Mutations in a minibinder against an Aquitalea DUF861 protein

The target is a DUF861 domain-containing protein from Aquitalea, possibly one domain of it.

Target sequence: MAAITHFSQSVMPVADQPRADRLLAGNPQRHTWTHYETADEALSCGIWACEPGAWRIHFAADKHEFFCVIEGLVRLHDEAGKVVEVQAGEAAVIPAGFVGVFEVVQAVRKYFVVCQTSAAQTA

Starting binder: RISLDKFFDALKKVVKEEGRSLLTIEELESFMEGFPEIVKASSPEEQQRQFEAFMAEVKEFLKAQR

Co-folded model of the target and the binder:
Amino acid sequence: MAAITHFSQSVMPVADQPRADRLLAGNPQRHTWTHYETADEALSCGIWACEPGAWRIHFAADKHEFFCVIEGLVRLHDEAGKVVEVQAGEAAVIPAGFVGVFEVVQAVRKYFVVCQTSAAQTA
Amino acid sequence: RISLDKFFDALKKVVKEEGRSLLTIEELESFMEGFPEIVKASSPEEQQRQFEAFMAEVKEFLKAQR
Repeated sequence: MAAITHFSQSVMPVADQPRADRLLAGNPQRHTWTHYETADEALSCGIWACEPGAWRIHFAADKHEFFCVIEGLVRLHDEAGKVVEVQAGEAAVIPAGFVGVFEVVQAVRKYFVVCQTSAAQTA
Repeated sequence: RISLDKFFDALKKVVKEEGRSLLTIEELESFMEGFPEIVKASSPEEQQRQFEAFMAEVKEFLKAQR
């Protein structure tokens, strides 16, 4: 039976840190509340929180992420040196294949939706 | 050709050579300001020169922080 998932529901967060080989600044603790995920894992949604820090990101060729910042400040640096700043109330998409740096300037909480396009086709 | 990955690999190497494991957020932000100018260089040869000059500046800055 299909049901609406409200993110006020209690879920156990997963705590982690950026991989040491990708970490550039800080030592940020990250928490992920995954509120909704399809059985094939093609779509994953929730809330993410992170302390100030910065690390390299390499998105897979089929991974896209929409996010909307609830509080805090992030900057995304791309291969051309362009910087996109996303503050509370703003949203952005990190596209598949993105290579760059994810920088948390001020401790962040964000809604996220991650889409994995090839996972839906693998079945 | 100076990719973002090459830039950060070099940056981490210089940081380690100067006895550190990580940058502060302020240091990283300052160093990231240099990358667009390197990428925009008009030739591969000029890009390489700017890259090497930039990394030498980073090394001198970090030495001053010891």

All structures and effects on binding described here were computed, and none was measured.

1. The first trial made P36→L and V39→A in the binder's second helix, where P36 rested on target G81 and V39 grazed target E79. The pair was predicted to be damaging. The variant could not be placed on the target with confidence, so no contacts explained the result. The starting design remained the parent, the best design on which the next trial was built.

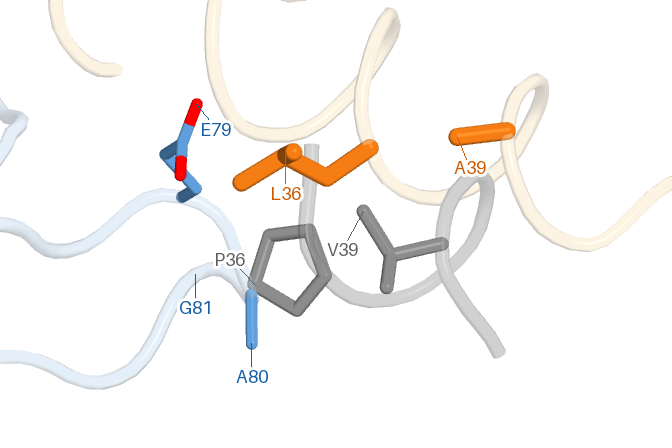
P36→L and V39→A near target E79, A80 and G81, with old side chains gray, new ones orange and target residues blue. These views use one predicted model apiece and draw its polar contacts as dashes; the text counts only contacts that most of the models share.

2. S3→T altered a loop residue with no steady target contact, and I25→M a second-helix residue lying against target A25 and G53. Together they were predicted to be advantageous, and both entered the parent. M25 kept those neighbors and reached target E103, T3 brushed target E79, and binder D5 gained a salt bridge to target R56. Methionine's longer, flexible chain may have covered the surface better, though its share was not isolated.

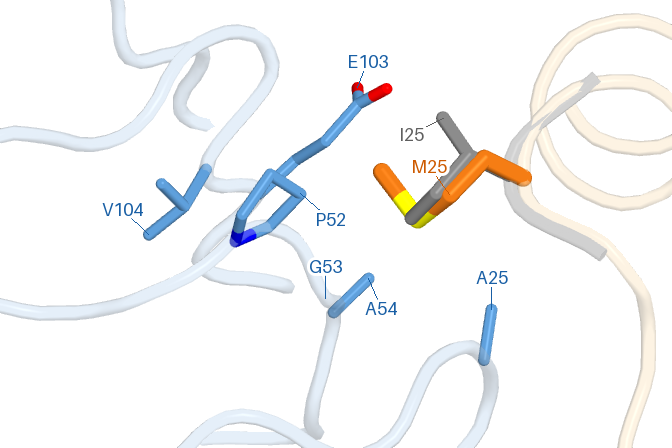
I25→M beside target A25, G53 and E103.

3. L22→H and E29→Y came next. L22, in the loop after the first helix, touched target L23 and L24, while E29 formed a salt bridge with target R75 but lay near the like-charged target E103. The prediction was that the pair was damaging, and it was dropped. Y29 hydrogen-bonded to E103, and H22 left L24 to bond to the backbone of target G26. Binder L28 also lost target L24, so the new polar bonds may not have repaid the lost nonpolar contact.

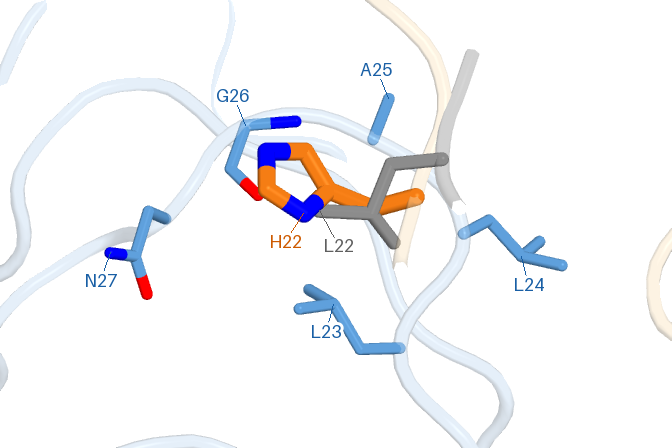
L22→H at the target loop from L23 to N27.

4. P36→R, made alone, replaced the proline resting on target G81. It was predicted to be strongly advantageous and was carried forward. R36 touched the same glycine and formed no salt bridge, so contacts did not explain the gain. Removing a proline may have steadied the helix, although leucine here had brought no benefit when paired with V39→A.

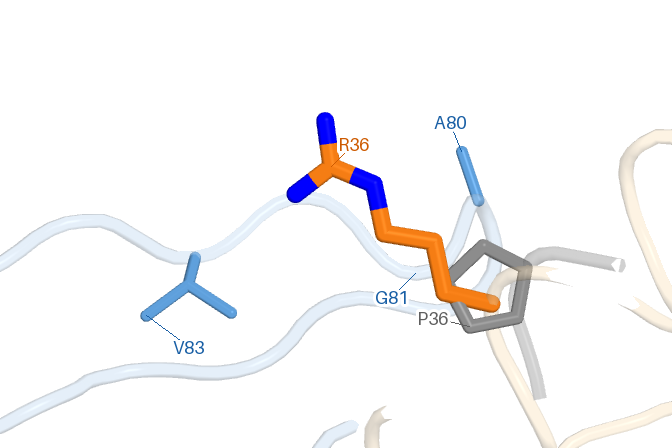
P36→R near target A80, G81 and V83.

5. L4→Y changed a first-helix residue that touched target G100 and made a backbone hydrogen bond to target E79; L22→Q changed the leucine against target L23 and L24. This combination was predicted to be severely damaging, and the parent stood. Y4 spread over target H77, D78, E79 and G100, bonding to the D78 backbone, while Q22 abandoned both leucines for a bond to the target G26 backbone. The ring may have been too bulky, or the glutamine too polar.

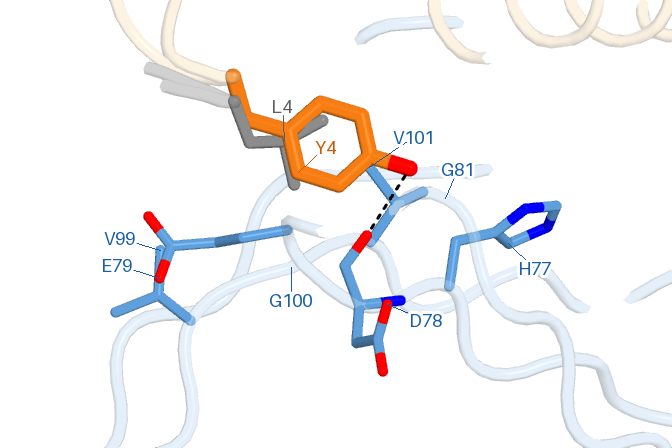
L4→Y among target H77, D78, E79 and G100.

6. This trial combined L4→F, D5→P, L28→A and F35→Y. In the first helix, L4 met target E79 and G100, and D5 bonded to target R56 and H58. In the second, L28 covered target L24, A25, A54 and E103, and F35 lay against target E79 and G81. The set was predicted to be very damaging and was discarded. F4 added target V101 and Y35 bonded to the E79 backbone, but P5 lost the aspartate's bonds and A28 retained only L24. The lost charge, a proline in the helix and the shrunken side chain at 28 were all plausible costs.

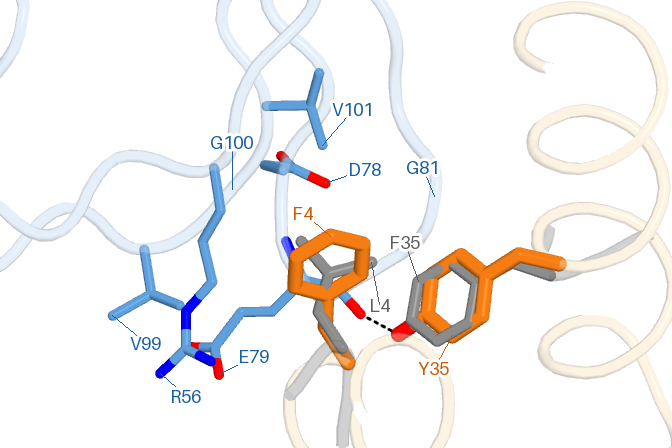
L4→F and F35→Y with target E79, G81, G100 and V101.

7. K12→M replaced a first-helix lysine that by now only skimmed target A20 and D21, and F35→Y again changed the ring against target E79 and G81. A strongly advantageous effect was predicted, and both mutations were kept. M12 settled against target L24, while Y35 added a hydrogen bond to the E79 backbone. An uncharged, greasy side chain probably suited L24 better than lysine had, though the two effects were not separated.

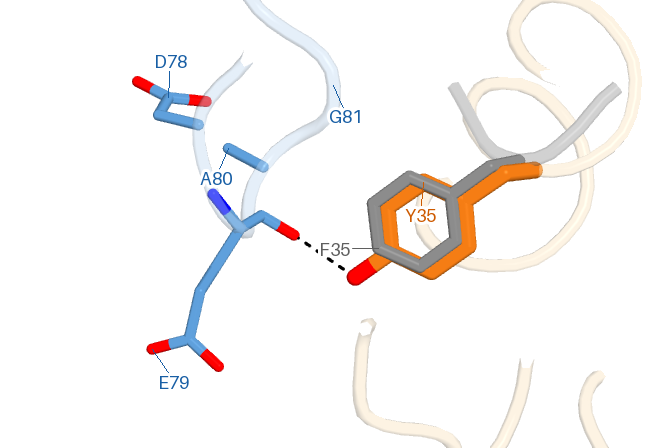
F35→Y beside target D78 through G81.

8. F8→L, L22→N, L28→R and M32→E were tried together. F8, in the first helix, touched target L24, R56 and V101; L22 touched target L23 and L24; L28 touched target L24 and E103; and M32, in the second helix, touched target H77. The variant was set aside, its mutations predicted to be severely damaging. R28 formed a salt bridge with E103 and E32 a hydrogen bond with H77, while L8 lost V101 and N22 traded L24 for target A25 and the G26 backbone. Partly burying charges where nonpolar side chains had been may have cost more than the bonds returned.

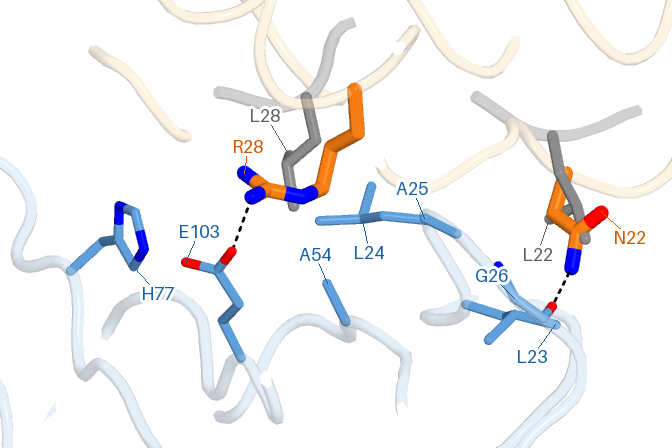
L28→R and L22→N with target L23, L24, G26 and E103.

9. L22→V alone shortened the side chain against target L23 and L24. It was predicted to be tolerated, with no real change, so the parent stayed. V22 held both contacts, suggesting that a smaller aliphatic residue was enough.

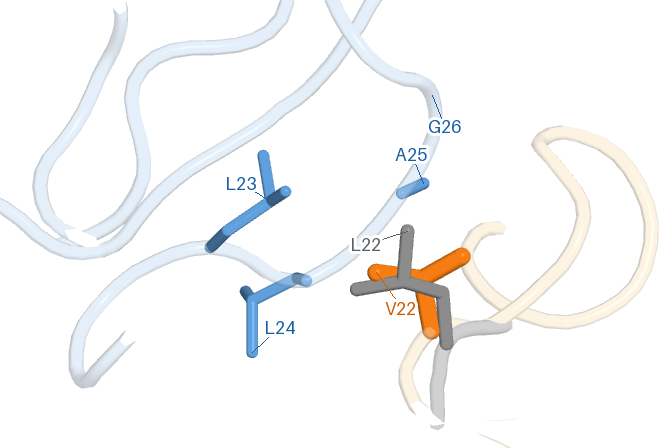
L22→V beside target L23 through G26.

10. The mutations were F8→L, L22→A, E29→T and Y35→F. F8 touched target L24, R56 and V101, L22 touched target L23 and L24, E29 paired with target R75, and Y35 bonded to the target E79 backbone. Taken together they were predicted to be tolerated, but gave no gain and were not kept. L8 lost V101, A22 exchanged L24 for target A25, T29 lost the salt bridge, and F35 lost its hydrogen bond. None of these contacts seemed indispensable, although new backbone bonds from binder L4 and D5 to E79 may have compensated.

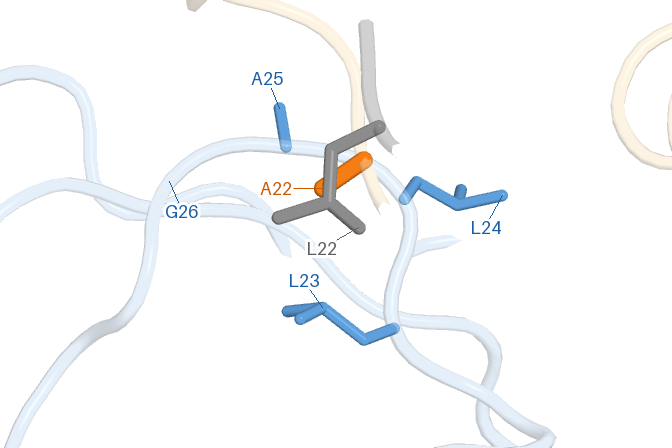
L22→A beside target L23 through G26.

11. E29→R reversed the charge lying between target R75, its salt-bridge partner, and target E103. The reversal was predicted to be tolerated, about level with the parent, which was retained. R29 paired with E103 but now sat near the like charge of R75, probably exchanging one attraction and one repulsion for their equivalents.

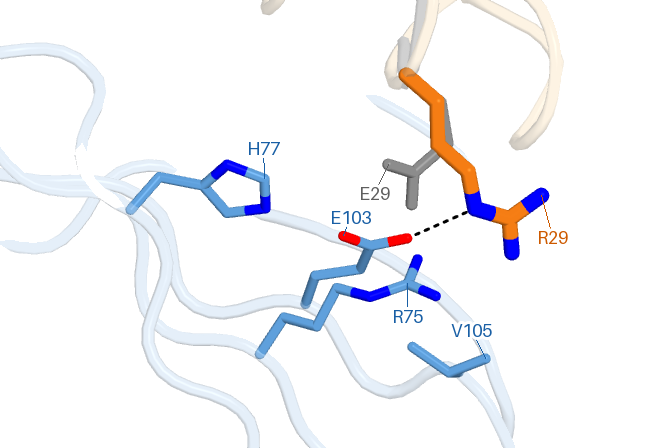
E29→R near target R75 and E103.

12. Y35→F removed the hydroxyl from the residue bonded to the target E79 backbone, and Q50→R changed a third-helix residue with no steady target contact. The pair was predicted to be neutral and was not adopted. F35 still lay against target E79 and G81, and R50 found no steady partner. The hydrogen bond thus seemed to matter little, pointing to M12 as the likelier source of the gain in trial 7.

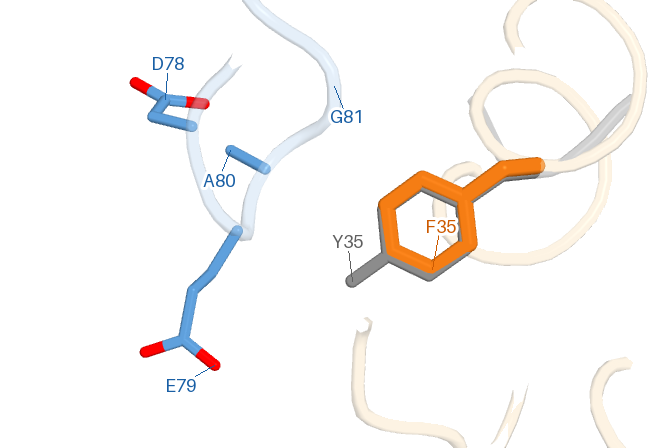
Y35→F beside target D78 through G81.

13. F8→L, L22→V, L28→F and E29→R were combined. As before, F8 touched target L24, R56 and V101, L22 touched target L23 and L24, L28 touched target L24 and E103, and E29 paired with target R75. The combination was predicted to be advantageous and became the parent. F28 extended from target L24 and A25 across to A54, H77, V101 and E103 on the target's strands, covering the valine that L8 gave up. V22 kept its contacts and R29 paired with E103. Since those two mutations had been neutral alone, the broad ring was the likeliest contributor, perhaps helped by the smaller residue at 8.

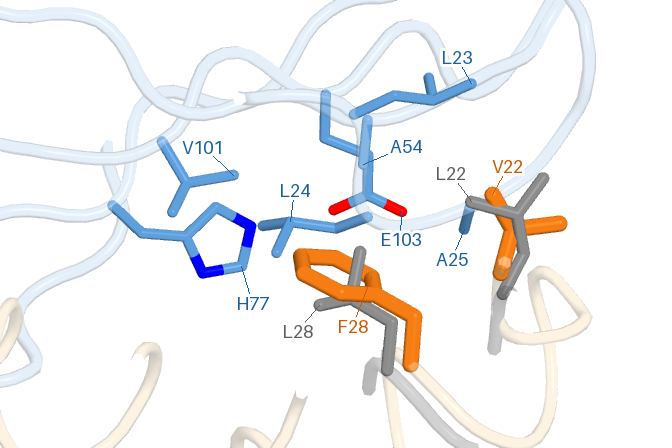
L28→F and L22→V with target L23, L24, A54, H77, V101 and E103.

14. D9→Q changed a first-helix aspartate salt-bridged to target R56, and L23→S a binder loop residue whose backbone bonded to those of target L24 and G26. These were predicted to be damaging and were left behind. S23 preserved the backbone bonds and added another hydrogen bond to L24, whereas Q9 only grazed R56 and binder D5 lost its backbone bond to that arginine. A weaker hold on R56 was the more evident cost.

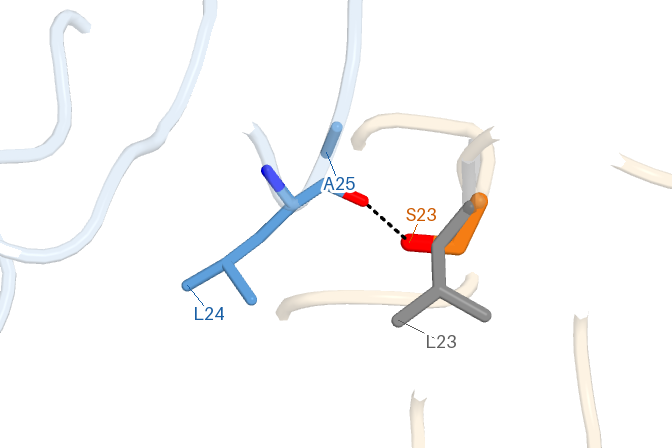
L23→S beside target L24 and A25.

15. L8→R and D9→N altered neighbors that both met target R56, L8 also touching target L24. The parent was kept, as the pair was predicted to be very damaging. R8 bonded to the backbone of target A20, D21 and L23, but N9 had no steady contact. Placing a positive charge beside R56 while removing a negative one probably outweighed the new bonds.

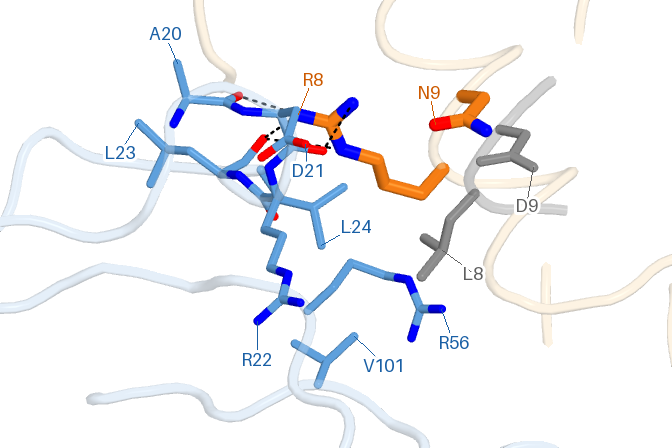
L8→R and D9→N with target A20 through L24 and R56.

16. L8→K and F28→Q replaced the leucine against target L24 and R56 and the ring spanning target L24 to V101 and E103. The effect was predicted to be severely damaging, and neither was kept. No reliable binding arrangement emerged, so the reason could only be guessed: both mutations put polar groups where nonpolar ones had covered L24.

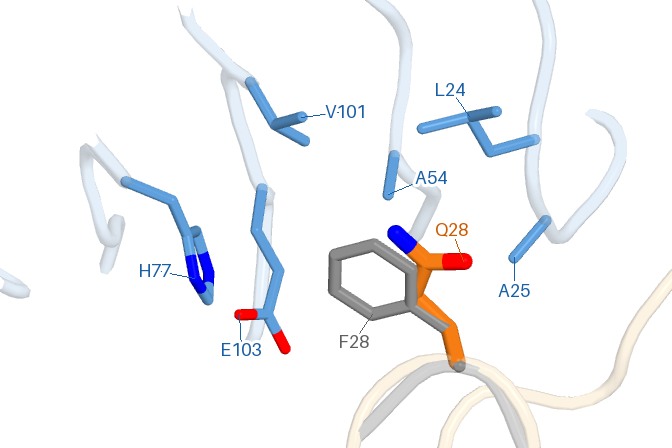
F28→Q laid onto the parent's pose, with target L24, A54, H77 and V101.

17. This trial made D5→N, F28→L, R29→V and Y35→N. D5 and R29 had salt bridges to target R56 and E103 respectively, F28 bridged the target's L24 loop and strands, and Y35 lay against target E79 and G81. Prediction marked the set as strongly damaging, and it was dropped. N5 still hydrogen-bonded to R56 but lacked the charge, L28 reached only target L24 and A25, V29 skimmed E103, and N35 lost steady contact. Losing both rings and the acid probably mattered more than position 29, which had accepted threonine in trial 10.

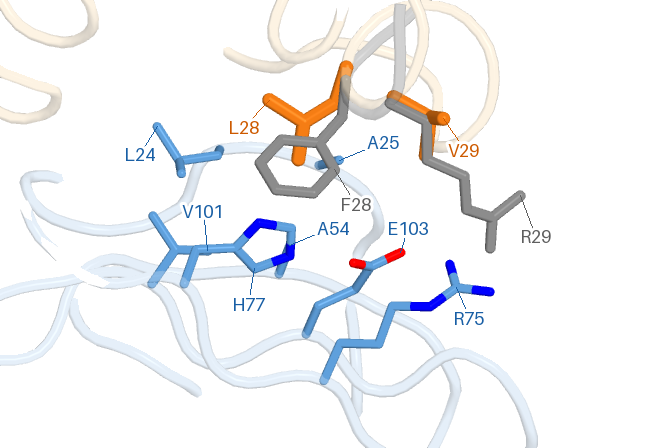
F28→L and R29→V with target L24, A25, R75 and E103.

18. L8→A, M12→Q, V22→F and F28→H changed residues that all touched target L24, with F28 also reaching the strands. They were predicted to be highly damaging and were not retained. A8 and F22 lost L24, Q12 stayed beside it with new hydrogen bonds to the loop backbone and target R56, and H28 lost target H77, V101 and E103. The nonpolar cover around L24 had thinned, which likely drove the decline.

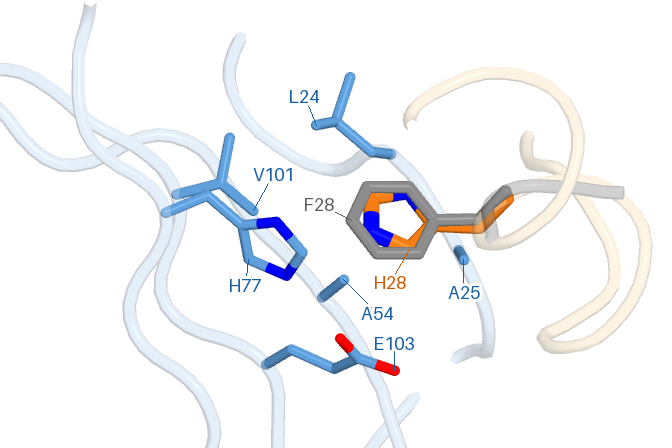
F28→H with target L24, A25, A54, H77, V101 and E103.

The best design overall came from trial 13. It was predicted to be far better than the start, with a confidently modelled interface, and carried S3→T, F8→L, K12→M, L22→V, I25→M, L28→F, E29→R, F35→Y and P36→R.

Final binder: RITLDKFLDALMKVVKEEGRSVLTMEEFRSFMEGYREIVKASSPEEQQRQFEAFMAEVKEFLKAQR

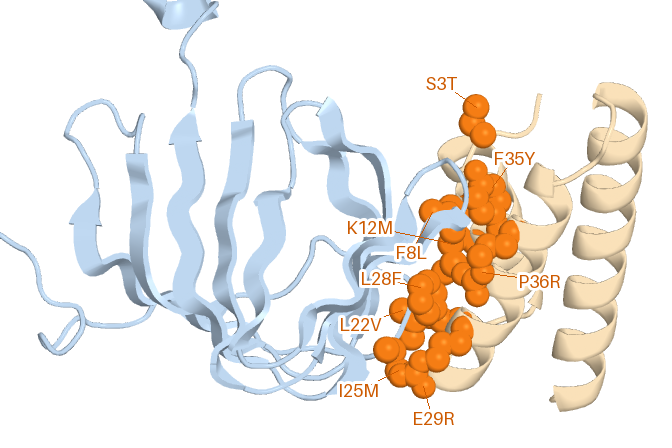
The final complex, with the target pale blue, the binder pale orange and side chains that differ from the start shown as orange spheres.

The predictions favored nonpolar binder residues around target L24: leucine or phenylalanine at 8, methionine at 12, a modest aliphatic residue at 22, and phenylalanine at 28 reaching across to target H77 and V101. They also favored methionine at 25 and 32, acids at 5 and 9 facing target R56, leucine at 4, an aromatic ring at 35 against target G81, and arginine at 36. Binder position 23 bonded through its backbone, and 29 accepted either charge. Most of these preferences came from combined mutations and remained inferences. The predictions argued against rings at 4, removing the acids beside R56, and polar or charged residues at 8, 22 and 28, which appeared only in variants that fared worse, even when they made new hydrogen bonds or salt bridges.